A nanobody against a Fis family regulator

The target is a Fis family transcriptional regulator from Catenovulum, possibly a single domain of it: MNKKQIKKTEKQIIEQLTKVCHLALAQIEGFVWLTHKVNYDQLQSSLIVICVFDTQASASQAQLKQQQITLKDWIVEHLKTVNICLNKPDKQIKLDNEQACEKQHQGNWHARISQL

The starting nanobody, numbered sequentially along its chain, is: QVQLVESGGGLVQAGGSLRLSCAASRRTDDINAMAWFRQAPGKEREFVAKIYIVTGYATYGDSVKGRFTISRDNAEYLVYLQMDSLKPEDTAVYYCAAVRLGYAPGGVGDYNYWGQGTQVTVSS

In silico complex, binder last:
């Protein structure tokens, strides 16, 4: 992709994932934020969305309540509105939590996300 | 876009308390976290505390854990840092910072918006 296409696509991803974040903050207990990682040479296979919970316990409870499916569905639906279709949503959408980052990366999310 | 203004800095004796405030502009609906950093003369900027705006979940740097408390007032778009049991080594310029949604709330380089700083001086 050229620089103009990359800037437009990045803006679209942020706008759509911001909408998902607002839904999750309103409806999913313990959810605190989300972010993405992408290689624009392989957009649909490389795009990863990380959904972050405050604690390991709240992330585990979200999985027990199958709220990772709700998050997946919201992310897939919103990205589809900007013509982004994830190749493997179950592998490209990940749950994480602040407690794990504190223990393993001293709270450094940049370091933790770069290992993905 | 988002402007941050710190207040509440000053001179305090060791063992005392101080409360810092950070006011954010009314366009904060895309902010996922706000934080305090500090920088003493000749030292690198150090993480102090962060708070997630919607949930109120907070984390602290090791040097202030148990003595400092970060909190929020969403109705007033304010974040506070209550500093108790102050020590001379807490003397620094304290900066408020914020990170937008879609960015990781990590170290200094990950924060999108910064205040001008407020001086805190703890005398022995």
């Amino acid at each position: 992709m050229n620089k103009k296409q990359i800037k437009k696509t990045e803006k679209q991803i942020i706008e759509q994932l911001t909408k998902v974040c607002h839904l999750a903050l309103a409806q999913i207990e313990g959810f605190v934020w989300l972010t993405h990682k992408v290689n624009y040479d392989q957009l649909q296979s490389s795009l990863i969305v990380i959904c972050v919970f405050d604690t390991q316990a709240s992330a585990s409870q979200a999985q027990l309540k199958q709220q990772q499916i709700t998050l997946k569905d919201w992310i897939v639906e919103h990205l589809k509105t900007v013509n982004i279709c994830l190749n493997k949503p179950d592998k490209q959408i990940k749950l994480d939590n602040e407690q794990a980052c504190e223990k393993q990366h001293q709270g450094n999310w940049h370091a933790r996300i770069s290992q993905l | 876009q988002v402007q941050l203004v710190e207040s509440g800095g000053g001179l305090v004796q060791a063992g005392g308390s101080l409360r810092l405030s950070c006011a954010a502009s009314r366009r904060t609906d895309d902010i996922n976290a706000m934080a305090w950093f500090r920088q003493a003369p000749g030292k690198e900027r150090e993480f102090v505390a962060k708070i997630y705006i919607v949930t109120g979940y907070a984390t602290y740097g090791d040097s202030v854990k148990g003595r400092f408390t970060i909190s929020r007032d969403n109705a007033e778009y304010l974040v506070y840092l209550q500093m108790d049991s102050l020590k001379p080594e807490d003397t620094a310029v304290y900066y408020c910072a914020a990170v937008r949604l879609g960015y990781a709330p990590g170290g200094v380089g990950d924060y999108n918006y910064w205040g001008q700083g407020t001086q805190v001086t703890v005398s022995s």

Nothing here is measured in a lab: every structure and every outcome is a computer prediction.

Problem: In CDR2, the binder's Tyr52 packs against the target's Val32, Trp33 and Glu98 and hydrogen bonds to the latter two. What happens with glycine in place of Tyr52?

Solution: The mutant scores below the parent, meaning the best design so far, and is set aside. Gly52 makes no lasting contact, and the binder shifts toward new contacts with the target's Gly107, Trp109 and His110. These apparently cannot make up for the lost ring and hydroxyl.

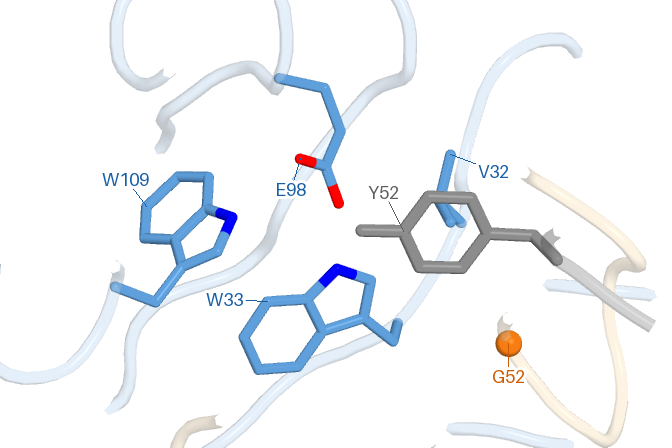
Glycine in place of Tyr52 (old side chain gray, new residue orange), with the target's Val32, Trp33, Glu98 and Trp109 in blue. Each close-up shows one of several predicted models, with close polar atoms joined by dashes; the text follows the consensus of the predictions, so the two can differ.

Problem: The binder's Lys50, also in CDR2, forms a salt bridge with the target's Glu98. How does aspartate in place of Lys50 fare?

Solution: It brings a large predicted loss, and the parent stays. The binder can no longer be placed reliably, probably because an attraction between opposite charges becomes a repulsion.

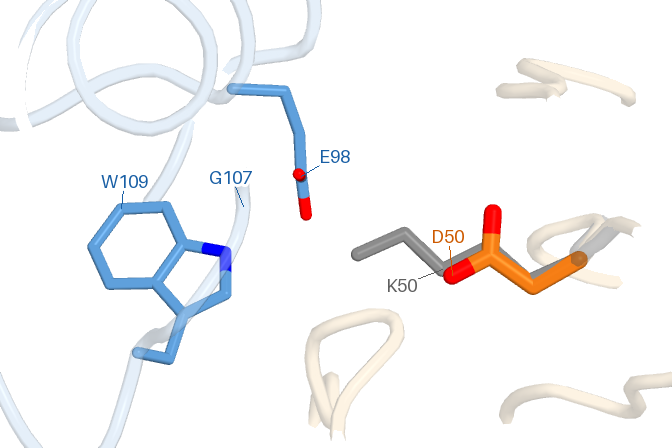
Aspartate in place of Lys50, overlaid on the parent's pose, with the target's Glu98, Gly107 and Trp109.

Problem: The backbone of the binder's Asp29, in CDR1, hydrogen bonds to the target's His22, while its Asp110, in CDR3, grazes the target's His110. What about glutamate in place of Asp29 and glycine in place of Asp110?

Solution: The pair is computed to be unfavorable and is dropped. The binder moves, and neither new residue keeps a steady contact. Either replacement could be responsible.

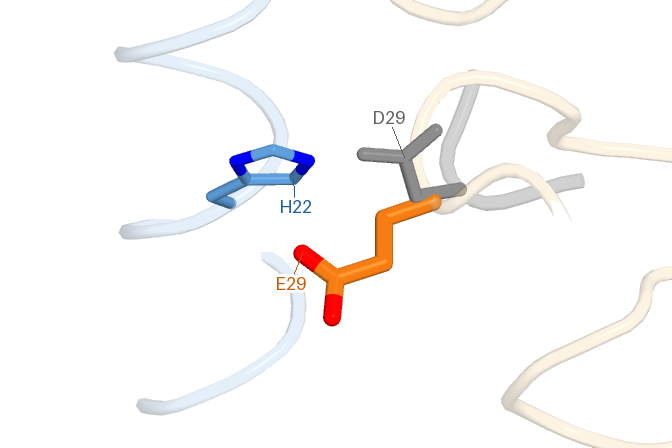
Glutamate in place of Asp29, with the target's His22.

Problem: The binder's Tyr57, in CDR2, rests on the target's Asp54 and Glu98, and its Gly106, in CDR3, brushes the target's Gly107 and Trp109. What follows from phenylalanine in place of Tyr57 and lysine in place of Gly106?

Solution: This mutant underperforms the parent in silico and is not kept. In a shifted pose, Phe57 retains both neighbors and adds the target's Thr55, while Lys106 lies against the target's Trp33, Trp109 and His110. The added contacts do not explain the loss.

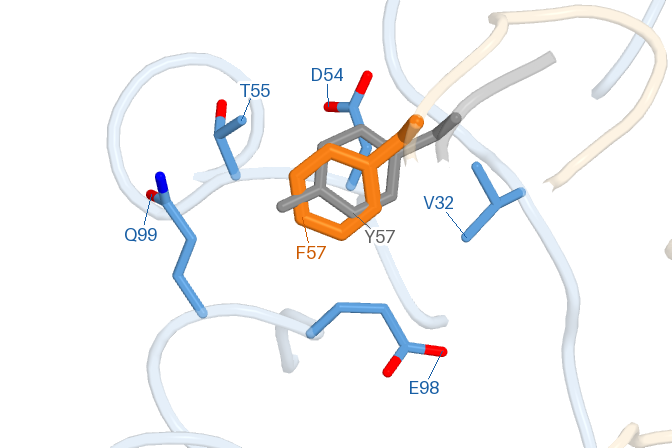
Phenylalanine in place of Tyr57, with the target's Val32, Asp54, Thr55, Glu98 and Gln99.

Problem: The binder's Leu101, in CDR3, sits against Thr18 and Cys21 on a target helix. What if phenylalanine goes in place of Leu101, and proline in place of Tyr52, the partner of the target's Val32, Trp33 and Glu98?

Solution: The mutant is predicted to bind far worse and is discarded. No dependable pose emerges. Losing the tyrosine is costly even alone, so this says little about Phe101.

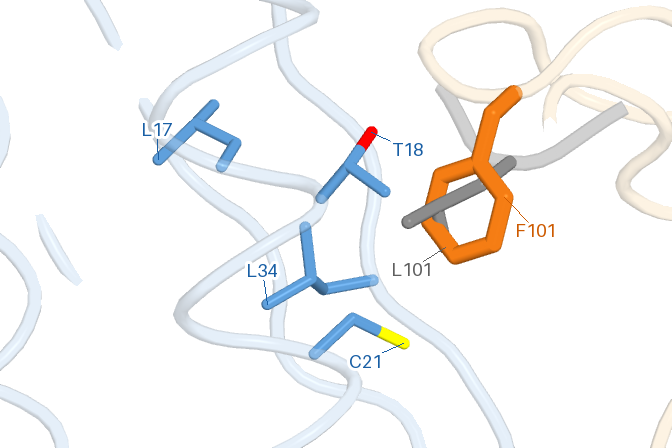
Phenylalanine in place of Leu101, with the target's Leu17, Thr18, Cys21 and Leu34.

Problem: The binder's Tyr103, in CDR3, only skims the target's Trp33 and Thr35, whereas its Tyr52 hydrogen bonds to Trp33 and Glu98. What is the effect of arginine in place of Tyr52 and histidine in place of Tyr103?

Solution: The parent stands, as the mutant scores far below it and has no reliable pose. Arginine could in principle pair with the target's Glu98, but it may be a poor substitute for a fitted ring. The histidine's share is unknown.

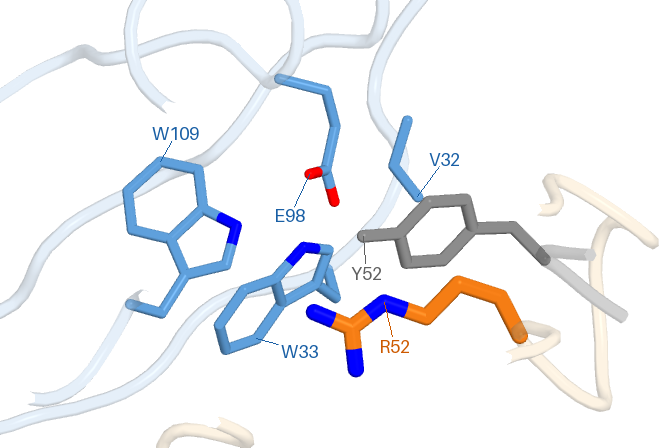
Arginine in place of Tyr52, with the target's Val32, Trp33, Glu98 and Trp109.

Problem: The binder's Val54, in CDR2, meets the target's Leu25, and its Ala104, in CDR3, meets the target's Trp33. How do phenylalanine in place of Val54 and tyrosine in place of Ala104 do?

Solution: The prediction is about level, so the parent is retained. Phe54 still meets Leu25, and Tyr104 spreads over the target's Trp33, Thr35, His110 and Ile113. There seems to be room for both rings, but no net reward.

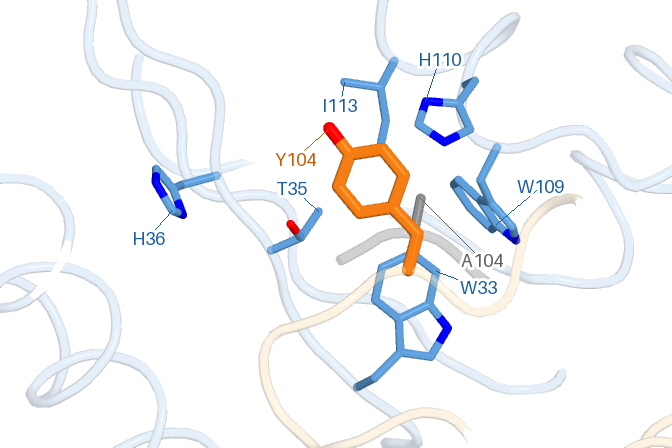
Tyrosine in place of Ala104, with the target's Trp33, Thr35, His36, Trp109, His110 and Ile113.

Problem: The binder's Tyr52 offers both packing and hydrogen bonds around the target's Val32, Trp33 and Glu98. What does leucine in place of Tyr52 do?

Solution: It is computed to be strongly unfavorable and is left behind. With no trustworthy pose, the inference is that hydrophobic bulk cannot stand in for a flat ring with a hydroxyl. Why glycine costs less is unclear.

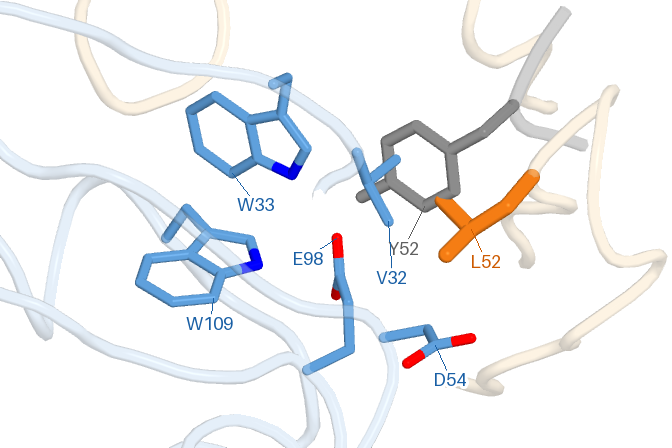
Leucine in place of Tyr52, with the target's Val32, Trp33, Asp54, Glu98 and Trp109.

Problem: The binder's Lys50 pairs with the target's Glu98, and its Asp110 lightly touches the target's His110. What comes of phenylalanine in place of Lys50 and tyrosine in place of Asp110?

Solution: A large predicted loss leaves the parent unchanged. The binder's position becomes uncertain. As with aspartate at position 50, removing the salt bridge is a plausible cause, though Tyr110 may contribute.

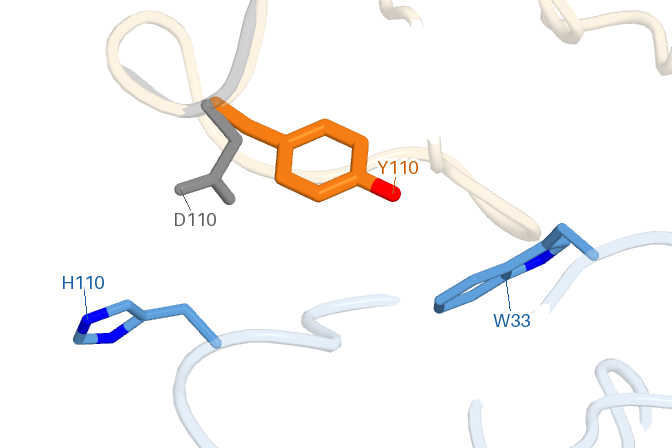
Tyrosine in place of Asp110, overlaid on the parent's pose, with the target's Trp33 and His110.

Problem: In CDR3, the backbone of the binder's Gly102 hydrogen bonds to the target's Thr35, and its Tyr103 skims Trp33 and Thr35. What happens with threonine in place of Gly102 and phenylalanine in place of Tyr103?

Solution: The mutant scores far above the parent and becomes the new parent. Thr102 keeps the backbone bond and nestles against the target's Leu17, Thr18 and Leu34, while Phe103 reaches its Ile14. The binder's Tyr57 also gains a hydrogen bond to the backbone of the target's Asp54. Covering the largely hydrophobic patch between helix and strand probably drives the gain, though the credit cannot be divided.

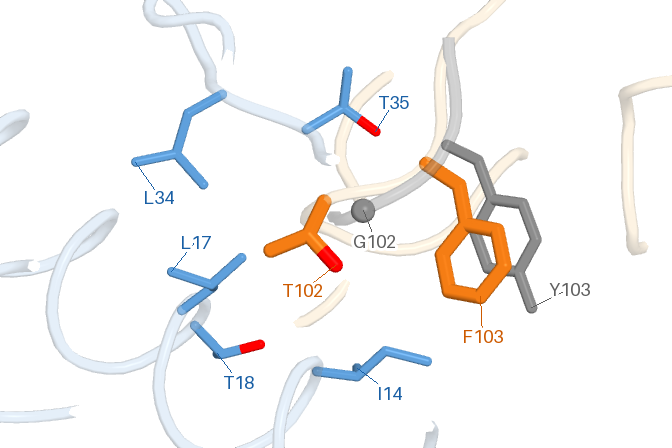
Threonine in place of Gly102 and phenylalanine in place of Tyr103, with the target's Ile14, Leu17, Thr18, Leu34 and Thr35.

Problem: The binder's Asn32, in CDR1, and its Ala104 both lean on the target's Trp33. What about phenylalanine in place of Asn32 and valine in place of Ala104?

Solution: This pair underperforms badly in silico and is not carried forward. No credible pose is found. Crowding around Trp33 is possible, but an earlier mutant accommodates tyrosine at 104, so size alone there is an unlikely explanation.

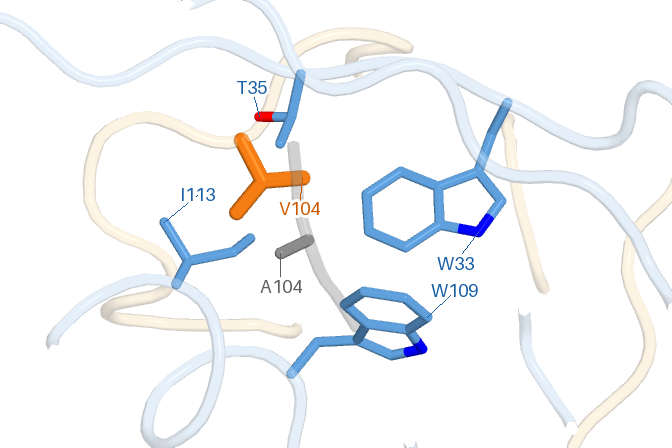
Valine in place of Ala104, overlaid on the parent's pose, with the target's Trp33, Thr35, Trp109 and Ile113.

Problem: In the current parent, the binder's Leu101 only grazes the target's Thr18, Cys21 and His22. How does serine in place of Leu101 fare?

Solution: It is predicted to bind much worse, so leucine stays. Ser101 touches Cys21 and hydrogen bonds to His22, but the binder's Asn32 comes off the target's Trp33, and its Tyr57 loses the bond to the target's Asp54. The leucine's nonpolar bulk may matter more than its light contacts suggest.

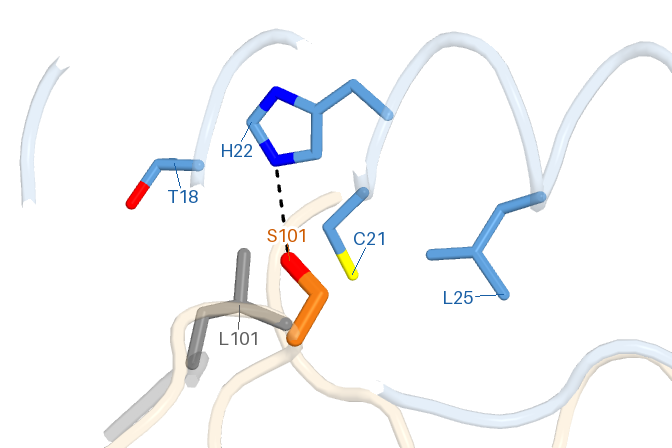
Serine in place of Leu101, with the target's Thr18, Cys21, His22 and Leu25.

Problem: The binder's Tyr57 packs against the target's Asp54 and Glu98 and bonds to the Asp54 backbone, while its Asp110 brushes the target's His110. What follows from arginine in place of Tyr57 and asparagine in place of Asp110?

Solution: The result is a large predicted loss, and neither is kept. Arg57 preserves the backbone bond but gives up the packing, while Asn110 packs against His110 and hydrogen bonds to it. The missing ring is a reasonable suspect, although this pair cannot isolate it.

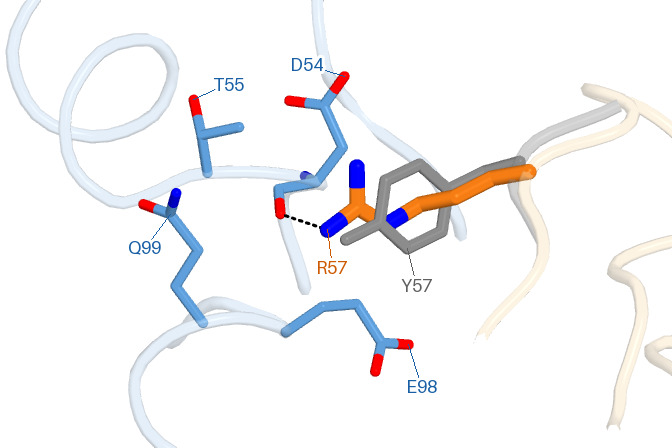
Arginine in place of Tyr57, with the target's Asp54, Thr55, Glu98 and Gln99.

Problem: The binder's Leu101 lies loosely by the target's Thr18, Cys21 and His22. What does asparagine in place of Leu101 do?

Solution: Scoring far below the parent, it is set aside. Asn101 rests on His22 and hydrogen bonds to it, and the binder's Tyr57 again loses its backbone bond. Asparagine is close to leucine in size, so this and the serine result suggest that the position prefers a hydrophobic side chain.

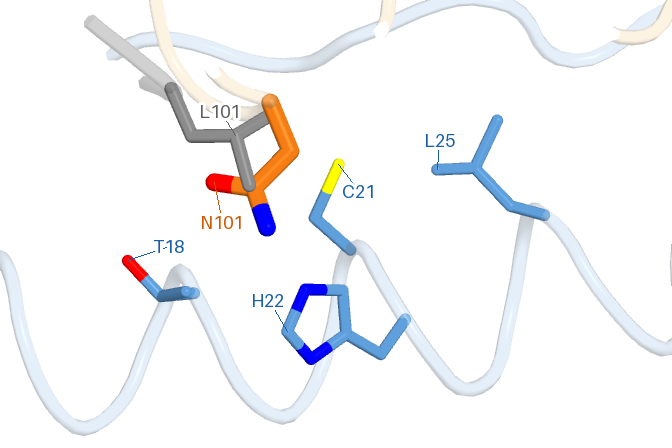
Asparagine in place of Leu101, with the target's Thr18, Cys21, His22 and Leu25.

Problem: The binder's Gly106 skims the target's Asn108, Trp109 and His110, and its Asp110 skims that same histidine. What is the effect of lysine in place of Gly106 and arginine in place of Asp110?

Solution: Together they are computed to be very unfavorable, and the parent remains. The pose changes: Lys106 bonds through its backbone to the target's His36, Arg110 finds no stable partner, and the binder's Asn32 and Val54 leave the target's Trp33 and Leu25. Both mutants carrying Lys106 shift and lose, hinting that the loop needs glycine's flexibility, though neither tests lysine alone.

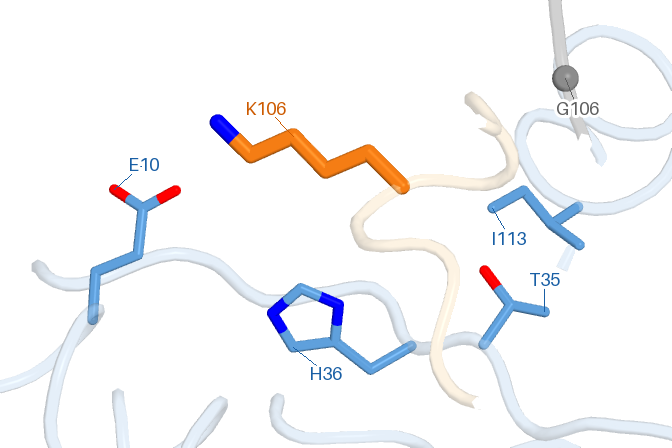
Lysine in place of Gly106, with the parent overlaid on the new pose and the target's Glu10, Thr35, His36 and Ile113.

Problem: The binder's Tyr52 still contacts the target's Val32, Trp33 and Glu98. What happens with glutamate in place of Tyr52?

Solution: The mutant is predicted to bind far worse and is dropped. It has no dependable pose, probably because it both removes the ring and puts a negative charge near the target's Glu98.

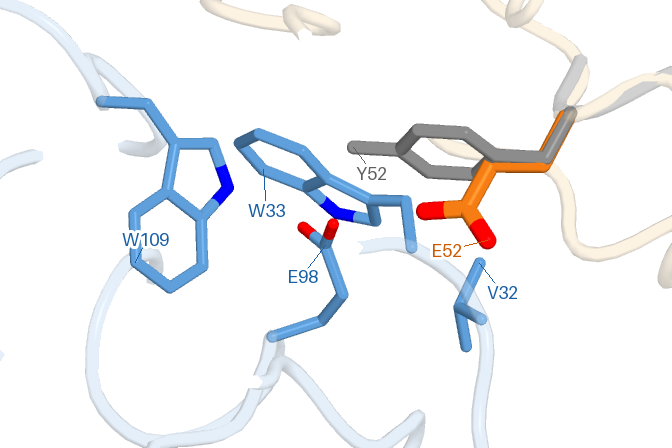
Glutamate in place of Tyr52, overlaid on the parent's pose, with the target's Val32, Trp33, Glu98 and Trp109.

Problem: The binder's Leu101 grazes the target's Thr18, Cys21 and His22, and its Phe103 rests on the target's Ile14. What comes of tryptophan in place of Leu101 and serine in place of Phe103?

Solution: This mutant outperforms the parent in silico and takes over as parent. In a shifted pose, Trp101 covers the target's Ile14, Leu17, Leu34 and Thr35, with hydrogen bonds to Thr35 and His36, while Ser103 only brushes the target's Thr35 and His110. The binder's Val54 and Thr55 settle on the helix, its Lys50 loses the salt bridge, and its Tyr52 lets go of the target's Val32 and Glu98. The big indole plausibly takes over the hydrophobic patch as serine makes room, but the two are tested only together.

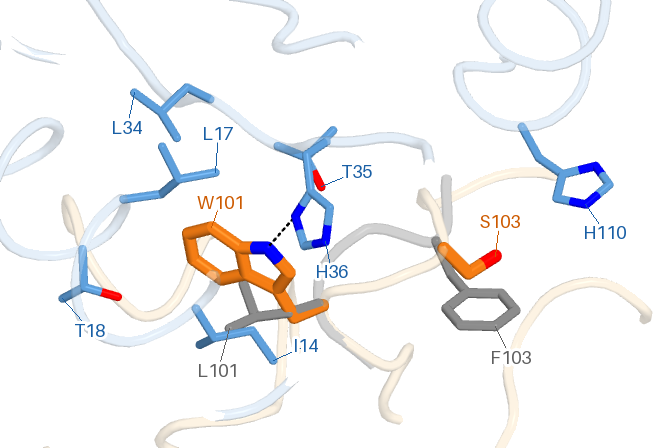
Tryptophan in place of Leu101 and serine in place of Phe103, with the parent overlaid on the new pose and the target's Ile14, Leu17, Thr18, Leu34, Thr35, His36 and His110.

Problem: The binder's Asn32 lies against the target's Trp33. How does leucine in place of Asn32 fare?

Solution: It gives a predicted gain and is kept. Leu32 contacts both Trp33 and Thr35 of the target, the binder's Tyr57 moves from the target's Asp54 onto Trp33, and Trp101 loses its two hydrogen bonds. A nonpolar side chain of similar size probably suits the tryptophan's face better than an amide does. The earlier phenylalanine here may be too bulky, but it comes with a second replacement and a different parent.

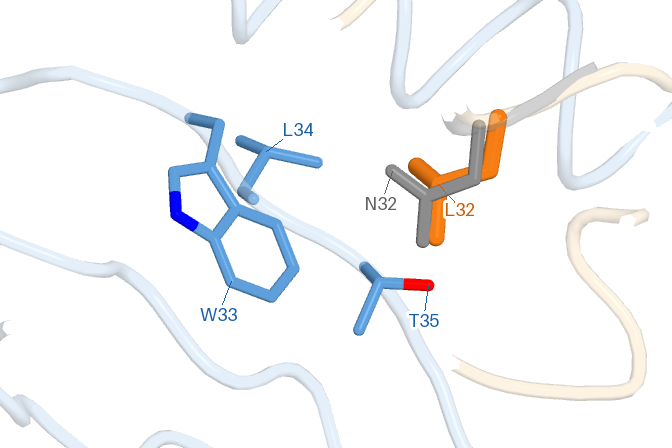
Leucine in place of Asn32, with the target's Trp33, Leu34 and Thr35.

That mutant is the best design overall. It carries Leu32, Trp101, Thr102 and Ser103, has a confidently modelled interface, and is predicted to bind far better than the starting nanobody.

Its sequence is: QVQLVESGGGLVQAGGSLRLSCAASRRTDDILAMAWFRQAPGKEREFVAKIYIVTGYATYGDSVKGRFTISRDNAEYLVYLQMDSLKPEDTAVYYCAAVRWTSAPGGVGDYNYWGQGTQVTVSS

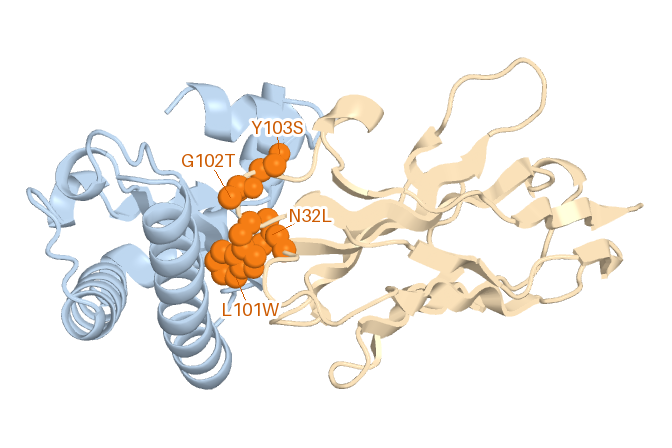
The final complex, with the target pale blue, the binder pale orange, and side chains that differ from the start as orange spheres.

What, then, does this target want? The predictions favor covering its hydrophobic patch of Ile14, Leu17 and Leu34 from CDR3. In the final design the binder's Trp101 does this, with a small serine at 103, while Thr102 has moved over to the target's Glu10. They also favor surrounding the target's Trp33 with a medium-sized nonpolar side chain at binder position 32 and tyrosines at 52 and 57. Around that core, the binder's Val54 and Thr55 rest on the target helix from Thr18 to Leu25, while its Ala104 and the backbone of its Pro105 engage the target's Trp109 and His110.

The predictions disfavor every replacement tried for the binder's Tyr52, small polar residues at 101 even when they make a hydrogen bond and, less certainly, lysine at 106. Binder position 50 appears to need its lysine in the starting pose, although the final pose does without that salt bridge. Throughout, well-placed nonpolar packing tends to be favored over simply adding contacts or hydrogen bonds.